Q: The target is a YlbF family regulator from Anaeromyxobacter sp. PSR-1, possibly just one domain of it: MTLSDHADRERVLSSTDRLVEALKSTPAVQRFAEASHRFETDPDVRSIVDALQRFQRVQQSGGMSERELEAARDAQARFRNNGVVQSFIAAQGAVQSLLQEANRVVSETLGLDFAQTGGPAGGGC
The starting design, a minibinder of 66 residues, is this: SLSPEERLRRAPRENPGESRRVYEELLDFLEALRSAKSSESARREARDYLRELESGFSSGFARALA

Predicted starting complex, target first:
Amino acid sequence: MTLSDHADRERVLSSTDRLVEALKSTPAVQRFAEASHRFETDPDVRSIVDALQRFQRVQQSGGMSERELEAARDAQARFRNNGVVQSFIAAQGAVQSLLQEANRVVSETLGLDFAQTGGPAGGGC
Amino acid sequence: SLSPEERLRRAPRENPGESRRVYEELLDFLEALRSAKSSESARREARDYLRELESGFSSGFARALA
Repeated sequence: MTLSDHADRERVLSSTDRLVEALKSTPAVQRFAEASHRFETDPDVRSIVDALQRFQRVQQSGGMSERELEAARDAQARFRNNGVVQSFIAAQGAVQSLLQEANRVVSETLGLDFAQTGGPAGGGC
Repeated sequence: SLSPEERLRRAPRENPGESRRVYEELLDFLEALRSAKSSESARREARDYLRELESGFSSGFARALA
């Protein structure tokens, strides 16, 4: 490994760290941290999750009666309709979209660099 | 027509404010990758880092960022 390779590696890793810090400082990531905290500490959410986990155990041990199936569907509806849950899912989606966009930009540029450097035999991106 | 790099420089206008700093750091990151084009290991490490970050969010890795 040459001194030039070490400098290149350090430059890339330093830039990666700065990119990560920029991502962490976005309102989308900060909102996700807040929504995640509420999701983990909200007593209504905890009660719904505990109920869903209980129904999973009943299902695994031999199936569910019609009454248990109805109660399970009700718990799932309460989960889906809970405002803290909805906020968490939306915030998670926003962060995933941000990261997917960053990843897409990197992928497009790597393809450009590849073409500019004369390309590999055999062809993939 | 616009090069892919020129299209990237326009992206902050389409996502002003919240995303602008991320795109500015993305441009610097991509320049670092371009200058290190002979170092496949550095490129692979950066790609794996970004993949791990994205995977962490998908798996509820939020506590690592709090």
Where does the binder sit, and what do the comparisons rest on?

A: Both structures and outcomes are computed, not measured: each binding change reflects how a structure prediction model rates that variant's interface. In the model, the binder's second and third helices lie against target helices. From helix 2, Phe29 reaches the target's Ser15, Thr16, Leu19 and Val106, and Leu33 meets Val12 and Leu110. From helix 3, Phe57 meets Val29, Phe32, Val95 and Leu99. Charged pairs flank this greasy core, such as the binder's Glu25 with the target's Arg18. The starting design is the first reference.

Q: Take Leu26Phe with Phe29Arg, both on helix 2. Leu26 touches the target's Leu19 and Ala102, and Phe29 sits among Ser15, Thr16, Leu19 and Val106. What is the effect on binding?

A: Negative, and by a large predicted margin, so the reference stays. The model finds no bound arrangement it trusts, leaving no new contacts to read. Placing a charged arginine where an aromatic ring met nonpolar residues is a likely cause, but the two substitutions are not separated.

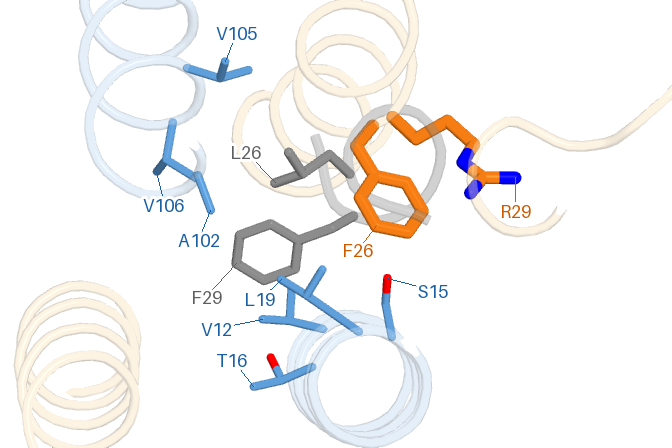
Leu26Phe and Phe29Arg laid onto the reference pose, with old side chains gray, new ones orange and target residues, including Leu19, Ala102 and Val106, blue. Only one of the repeated predictions is pictured each time, with dashes for its possible hydrogen bonds; the discussion ignores those that don't recur across predictions.

Q: On helix 3, Tyr49 packs against the target's Thr16 and Val20. Is Tyr49Arg enhancing, neutral or detrimental for affinity?

A: Enhancing, by prediction, and this variant becomes the reference. Arg49 touches Leu13 and Thr16 and forms a salt bridge with the target's Asp17. Opposite charges suit each other there, though the contacts cannot show whether gaining arginine or losing tyrosine matters more.

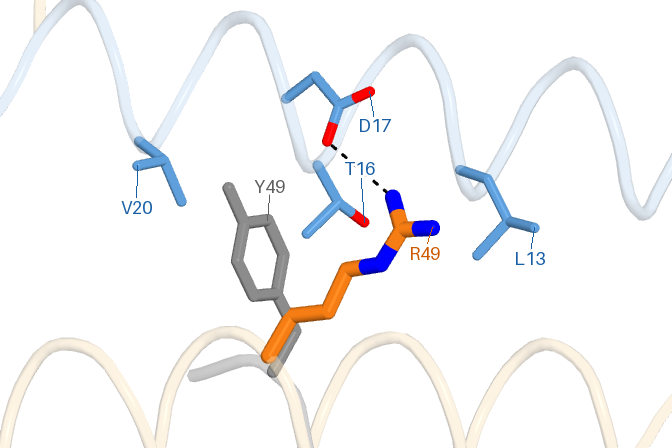
Tyr49Arg beside the target's Leu13, Thr16, Asp17 and Val20.

Q: Now Leu33Arg with Arg49Glu. Leu33 packs on the target's Val12 and Leu110, while Arg49 holds the salt bridge with Asp17. Would this variant outcompete the reference?

A: No, plausibly it would lose, and the predicted drop is large. The reference stays. Again the model gives no bound pose worth trusting. One substitution puts charge against nonpolar residues and the other puts an acid near the acidic Asp17; either could hurt, and the pair cannot be untangled.

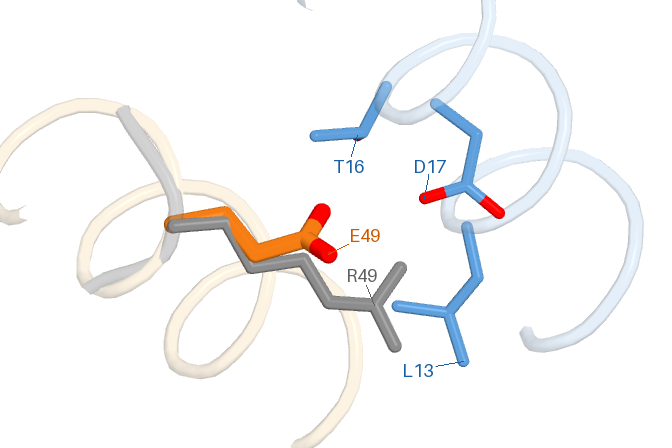
Arg49Glu, from the variant that also carries Leu33Arg, near the target's Leu13, Thr16 and Asp17.

Q: Glu18, on helix 2, rests on the target's Pro27. What does Glu18Arg do to binding?

A: Neutral, as predicted; the reference is kept. Arg18 leaves Pro27 and forms a salt bridge with the target's Glu101. The charges match well, but the new contact may do little more than replace the old one.

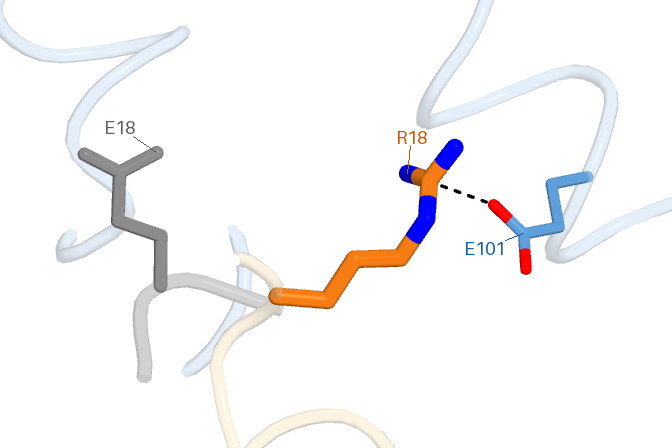
Glu18Arg near the target's Glu101, with the old binder laid onto the new pose.

Q: Next, Leu53Phe with Glu54Ala on helix 3. Leu53 packs on the target's Val20, Leu23 and Lys24, and Glu54 lies against Leu99. Enhancing, neutral or detrimental?

A: Enhancing, the model predicts, so this variant is the new reference. Phe53 keeps all three contacts, while Ala54 only grazes Leu99. Nearby, Leu50 gains Thr16, and the side chain of Arg51 hydrogen-bonds to the backbone of Ala115 and touches Gln116. A larger nonpolar side chain at 53 may help, but the two substitutions share the credit.

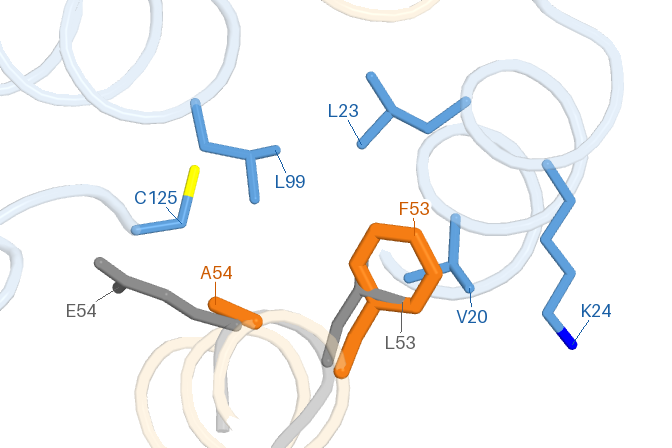
Leu53Phe and Glu54Ala facing the target's Val20, Leu23, Lys24 and Leu99.

Q: Arg47, also on helix 3, touches the target's Phe114 and Ala115. Would Arg47Val outcompete the reference?

A: Plausibly not; the two look evenly matched in the prediction, and the reference stays. Val47 packs on Leu112 instead. Leu50 gains Leu19, and Arg51 moves its hydrogen bond from the backbone of Ala115 to that of Asp113, trading Gln116 for Phe114. Gains and losses may simply offset.

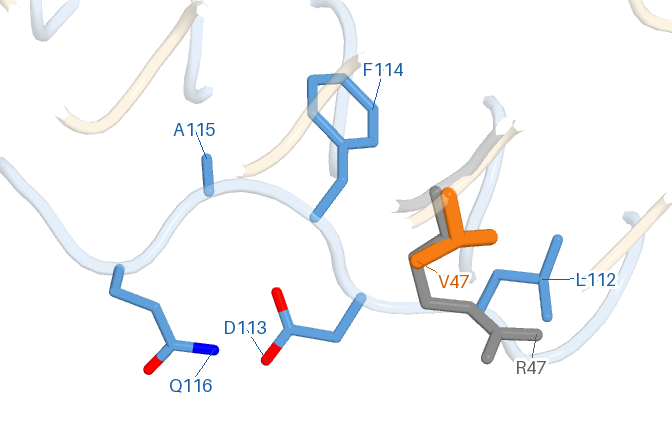
Arg47Val near the target's Leu112, Phe114 and Ala115.

Q: Leu26 comes up again, this time alone, as Leu26Ile. It touches Leu19 and Ala102. What is the effect?

A: Neutral, by the model's estimate, with no change of reference. Ile26 keeps both contacts, as expected from a nonpolar side chain of the same size. Small shifts elsewhere, including Phe29 reaching Leu112 and Arg47 losing Phe114, bring no clear net change.

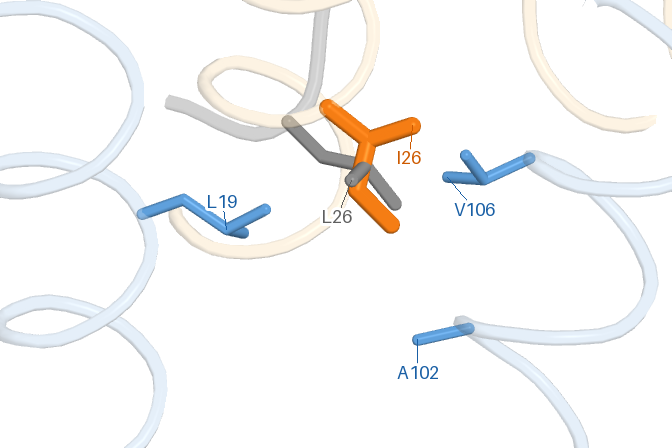
Leu26Ile against the target's Leu19, Ala102 and Val106.

Q: Three together: Glu18Ser, Ser19Arg and Arg43Trp. Glu18 rests on Pro27, Ser19 has no steady target contact, and Arg43, on helix 3, only brushes Leu112 and Phe114. How would you classify the effect on affinity?

A: Enhancing, in the prediction, and the variant becomes the reference. Ser18 touches Thr26, Arg19 packs on Leu98, and Trp43 covers Leu110, Leu112 and Phe114. Leu26 also gains Val105, and Arg34's side chain hydrogen-bonds to the backbone of Thr109. A broad aromatic suits that nonpolar patch and could contribute, but nothing here isolates it from the other two.

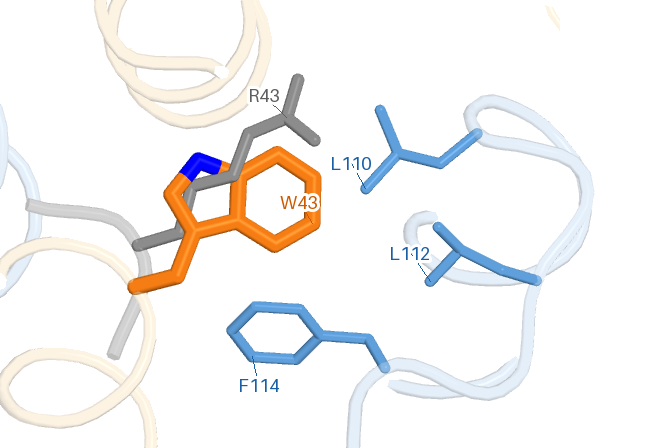
Arg43Trp beside the target's Leu110, Leu112 and Phe114.

Q: Towards the end of helix 3, consider Ser58Arg with Phe61Asn. Ser58 skims Gln92 and Gln96, and Phe61 packs on Ile89. Would this variant beat the reference?

A: Plausibly not; they are predicted to be about level, so the reference stays. Residue 58 now makes a backbone hydrogen bond to Gln92, while Asn61 has no steady contact and Ala64 loses Phe39. The aromatic contact at 61 may count for little, or the two changes may offset.

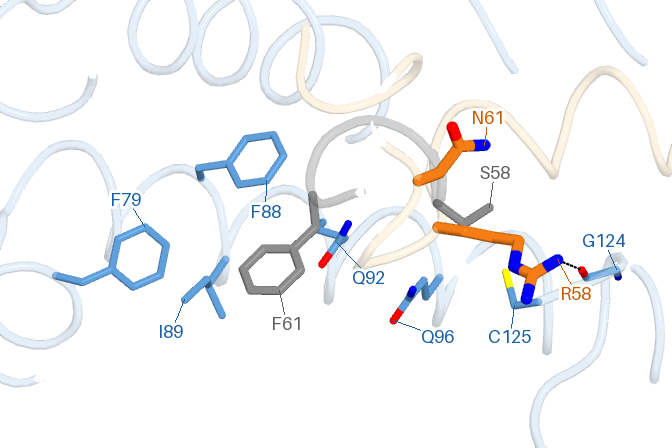
Ser58Arg and Phe61Asn near the target's Ile89, Gln92 and Gln96.

Q: Now Pro4Asp, Arg49Tyr and Phe57Val. Pro4, on helix 1, touches Glu108; Arg49 pairs with Asp17; Phe57 packs on Val29, Phe32, Val95 and Leu99. The effect?

A: Negative: predicted binding is plainly worse, and the reference holds. Asp4 sits near the like-charged Glu108. Tyr49 touches Thr16 and Val20 and hydrogen-bonds to Asp17. Val57 keeps Phe32, Val95 and its backbone hydrogen bond to Gln92, but loses Val29 and Leu99. The smaller side chain at 57 may leave nonpolar surface uncovered, though all three substitutions are suspects.

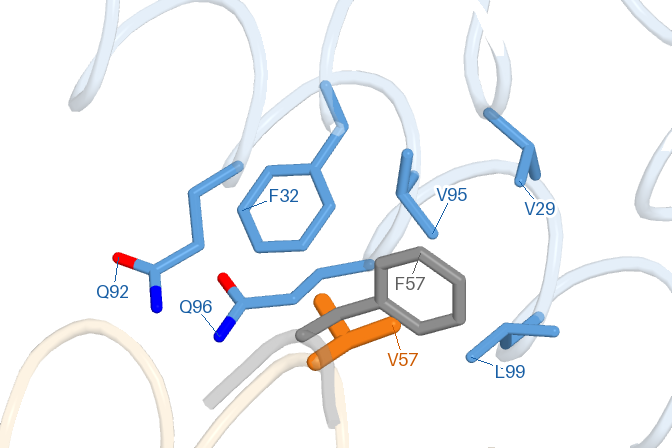
Phe57Val, from the variant with Pro4Asp and Arg49Tyr, facing the target's Val29, Phe32, Val95 and Leu99.

Q: What if Arg49 becomes alanine by itself, giving up Leu13 and the salt bridge with Asp17? Is Arg49Ala enhancing, neutral or detrimental?

A: Neutral, by prediction; the reference is unchanged. Ala49 barely meets Thr16, and the distant salt bridge between the binder's Arg63 and the target's Glu40 also disappears. So the Asp17 pairing seems dispensable, and the earlier gain at 49 may owe much to removing tyrosine.

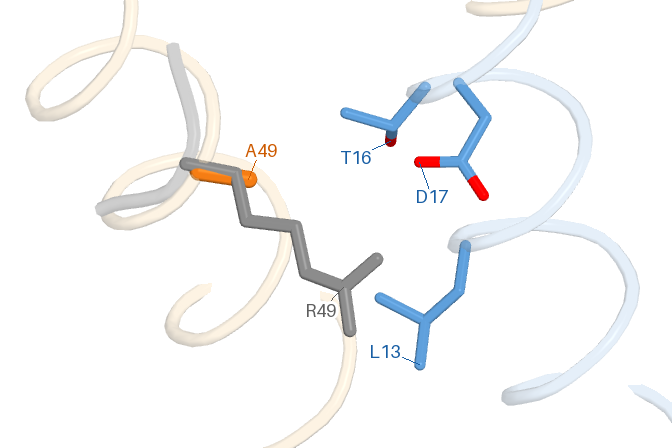
Arg49Ala near the target's Leu13, Thr16 and Asp17.

Q: On helix 2, Tyr23 hydrogen-bonds to the target's Glu101. Would Tyr23Trp outcompete the reference?

A: Plausibly not; the model sees an even match and the reference stays. Trp23 packs on Glu101 and Val105, while Glu5 loses Thr109 and Arg34 loses its hydrogen bond to that residue's backbone. Extra aromatic surface may offset the lost polar contacts.

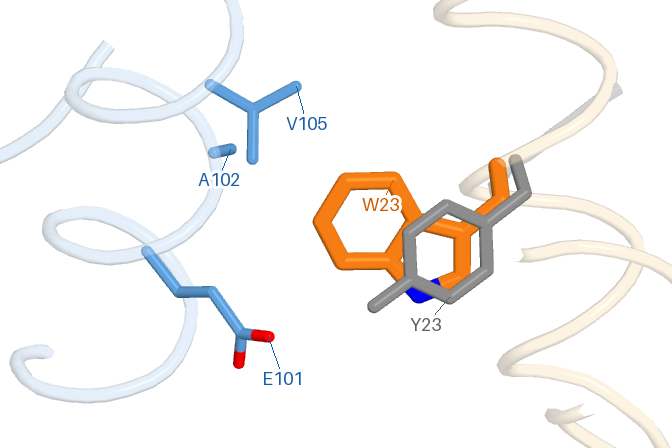
Tyr23Trp beside the target's Glu101, Ala102 and Val105.

Q: Another trio: Leu30Ile, Trp43Gln and Phe61Asn. Leu30 packs on Val106, Thr109 and Leu110; Trp43 covers Leu110, Leu112 and Phe114; Phe61 touches Ile89. In a word?

A: Neutral, as modelled, so the reference remains. Ile30 keeps all its contacts, Gln43 merely grazes Phe114, and Asn61 has no steady partner. Ala62 gains Phe88 and Leu65 gains Val49, which may compensate. The contacts do not fully explain why so much lost aromatic surface costs so little.

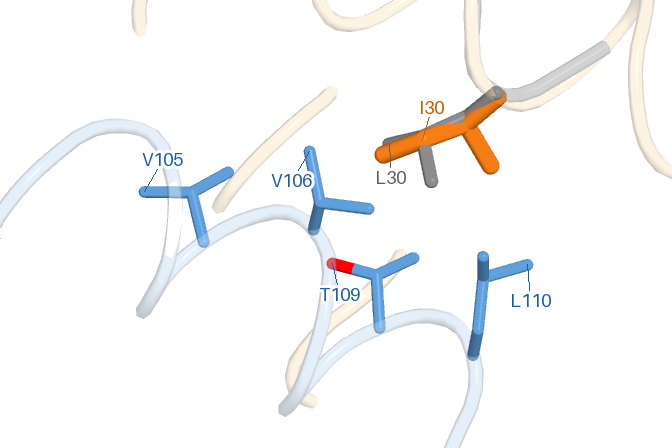
Leu30Ile, from the variant with Trp43Gln and Phe61Asn, near the target's Val106, Thr109 and Leu110.

Q: Consider Glu45Arg with Gly56Asn on helix 3. Glu45 has a salt bridge with the target's Arg9 and packs on Leu13; Gly56 just brushes Phe32. How does affinity respond?

A: It is predicted to be neutral, and the reference is retained. Arg45 still packs on Leu13 but gives up the salt bridge, and Asn56 brushes Phe32 as before. The Arg9 pairing may add little overall, though a second substitution clouds that reading.

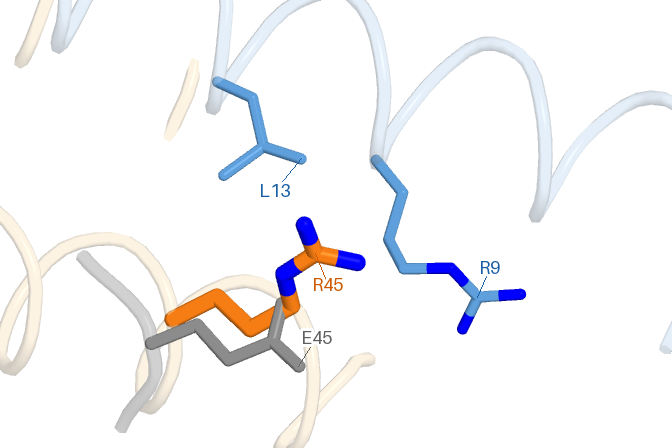
Glu45Arg, from the variant with Gly56Asn, near the target's Arg9 and Leu13.

Q: Ser39 lies in the loop between helices 2 and 3, without a steady target contact. Would Ser39Glu do better than the reference?

A: Plausibly not; the prediction puts them level, and the reference stays. Glu39 packs on the target's Asp5, another acid. Like charges are a poor match, but at this loop the penalty is evidently too small to show.

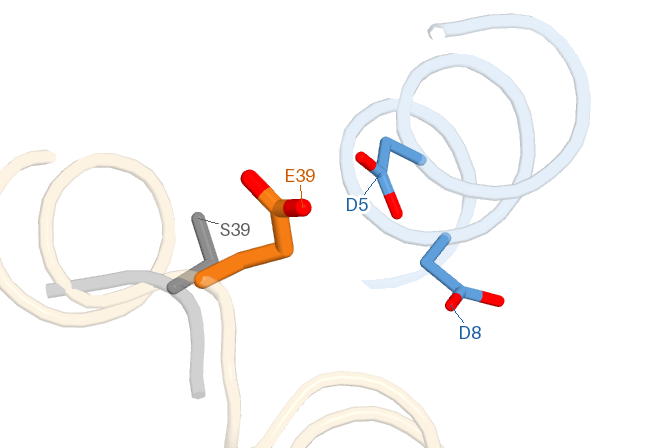
Ser39Glu near the target's Asp5 and Asp8.

Q: And Ser35Trp, near the end of helix 2, where Ser35 hydrogen-bonds to the target's Arg11? In a word?

A: Neutral, according to the model, so the reference stands. Trp35 only skims Asp8 and Arg11, while Phe61 gains Phe39. The larger ring seems to find little surface to cover.

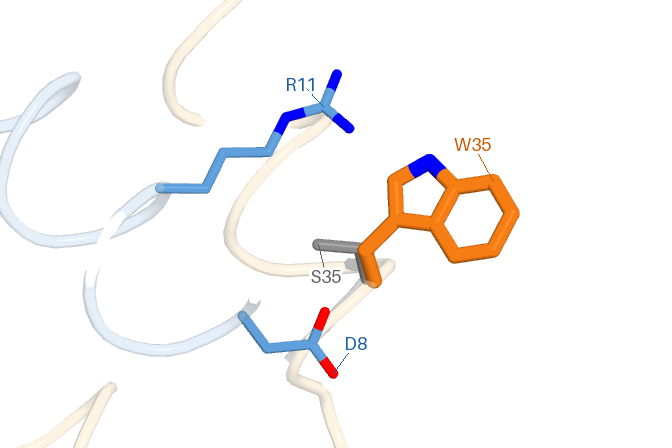
Ser35Trp beside the target's Asp8 and Arg11.

Q: Which design ends up best?

A: The one carrying Glu18Ser, Ser19Arg, Arg43Trp, Tyr49Arg, Leu53Phe and Glu54Ala, predicted to be far better than the start: SLSPEERLRRAPRENPGSRRRVYEELLDFLEALRSAKSSESAWREARDRLREFASGFSSGFARALA

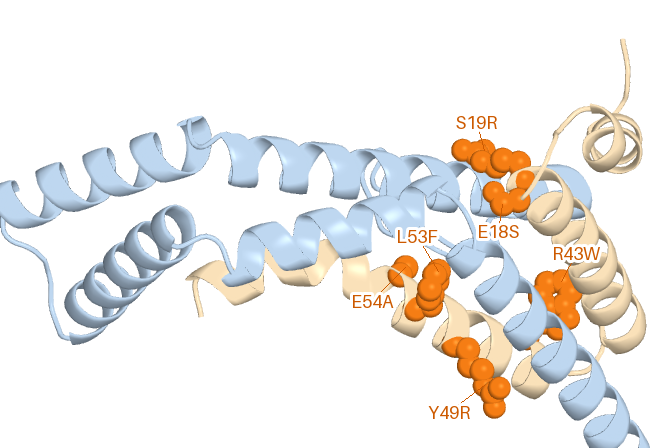
The whole final complex, target pale blue and binder pale orange, with side chains that differ from the start shown as orange spheres.

Q: So what does this target want from a binder?

A: The predictions favor a nonpolar core on two helices. On helix 2, Leu26, Phe29, Leu30 and Leu33 face Val12, Leu19, Val106 and Leu110. Isoleucine serves at 26, and apparently at 30. Arginine at 29 or 33 appears only in variants that fail badly, so charge there is best avoided, though neither was tested alone. On helix 3, Phe53 and Phe57 cover Val20, Leu23, Val95 and Leu99; large nonpolar side chains look suitable, with the evidence at both positions coming from combined substitutions.

At 49, arginine or alanine is favored over tyrosine, and glutamate near Asp17 is a risk. Tryptophan at 43 suits the nonpolar patch of Leu110, Leu112 and Phe114, but may not be essential. Positions 23, 35, 39 and 47 tolerate the single changes tried, so new contacts there need not improve predicted binding. The safest course is to protect the nonpolar core first and treat charge pairs at the rim as optional.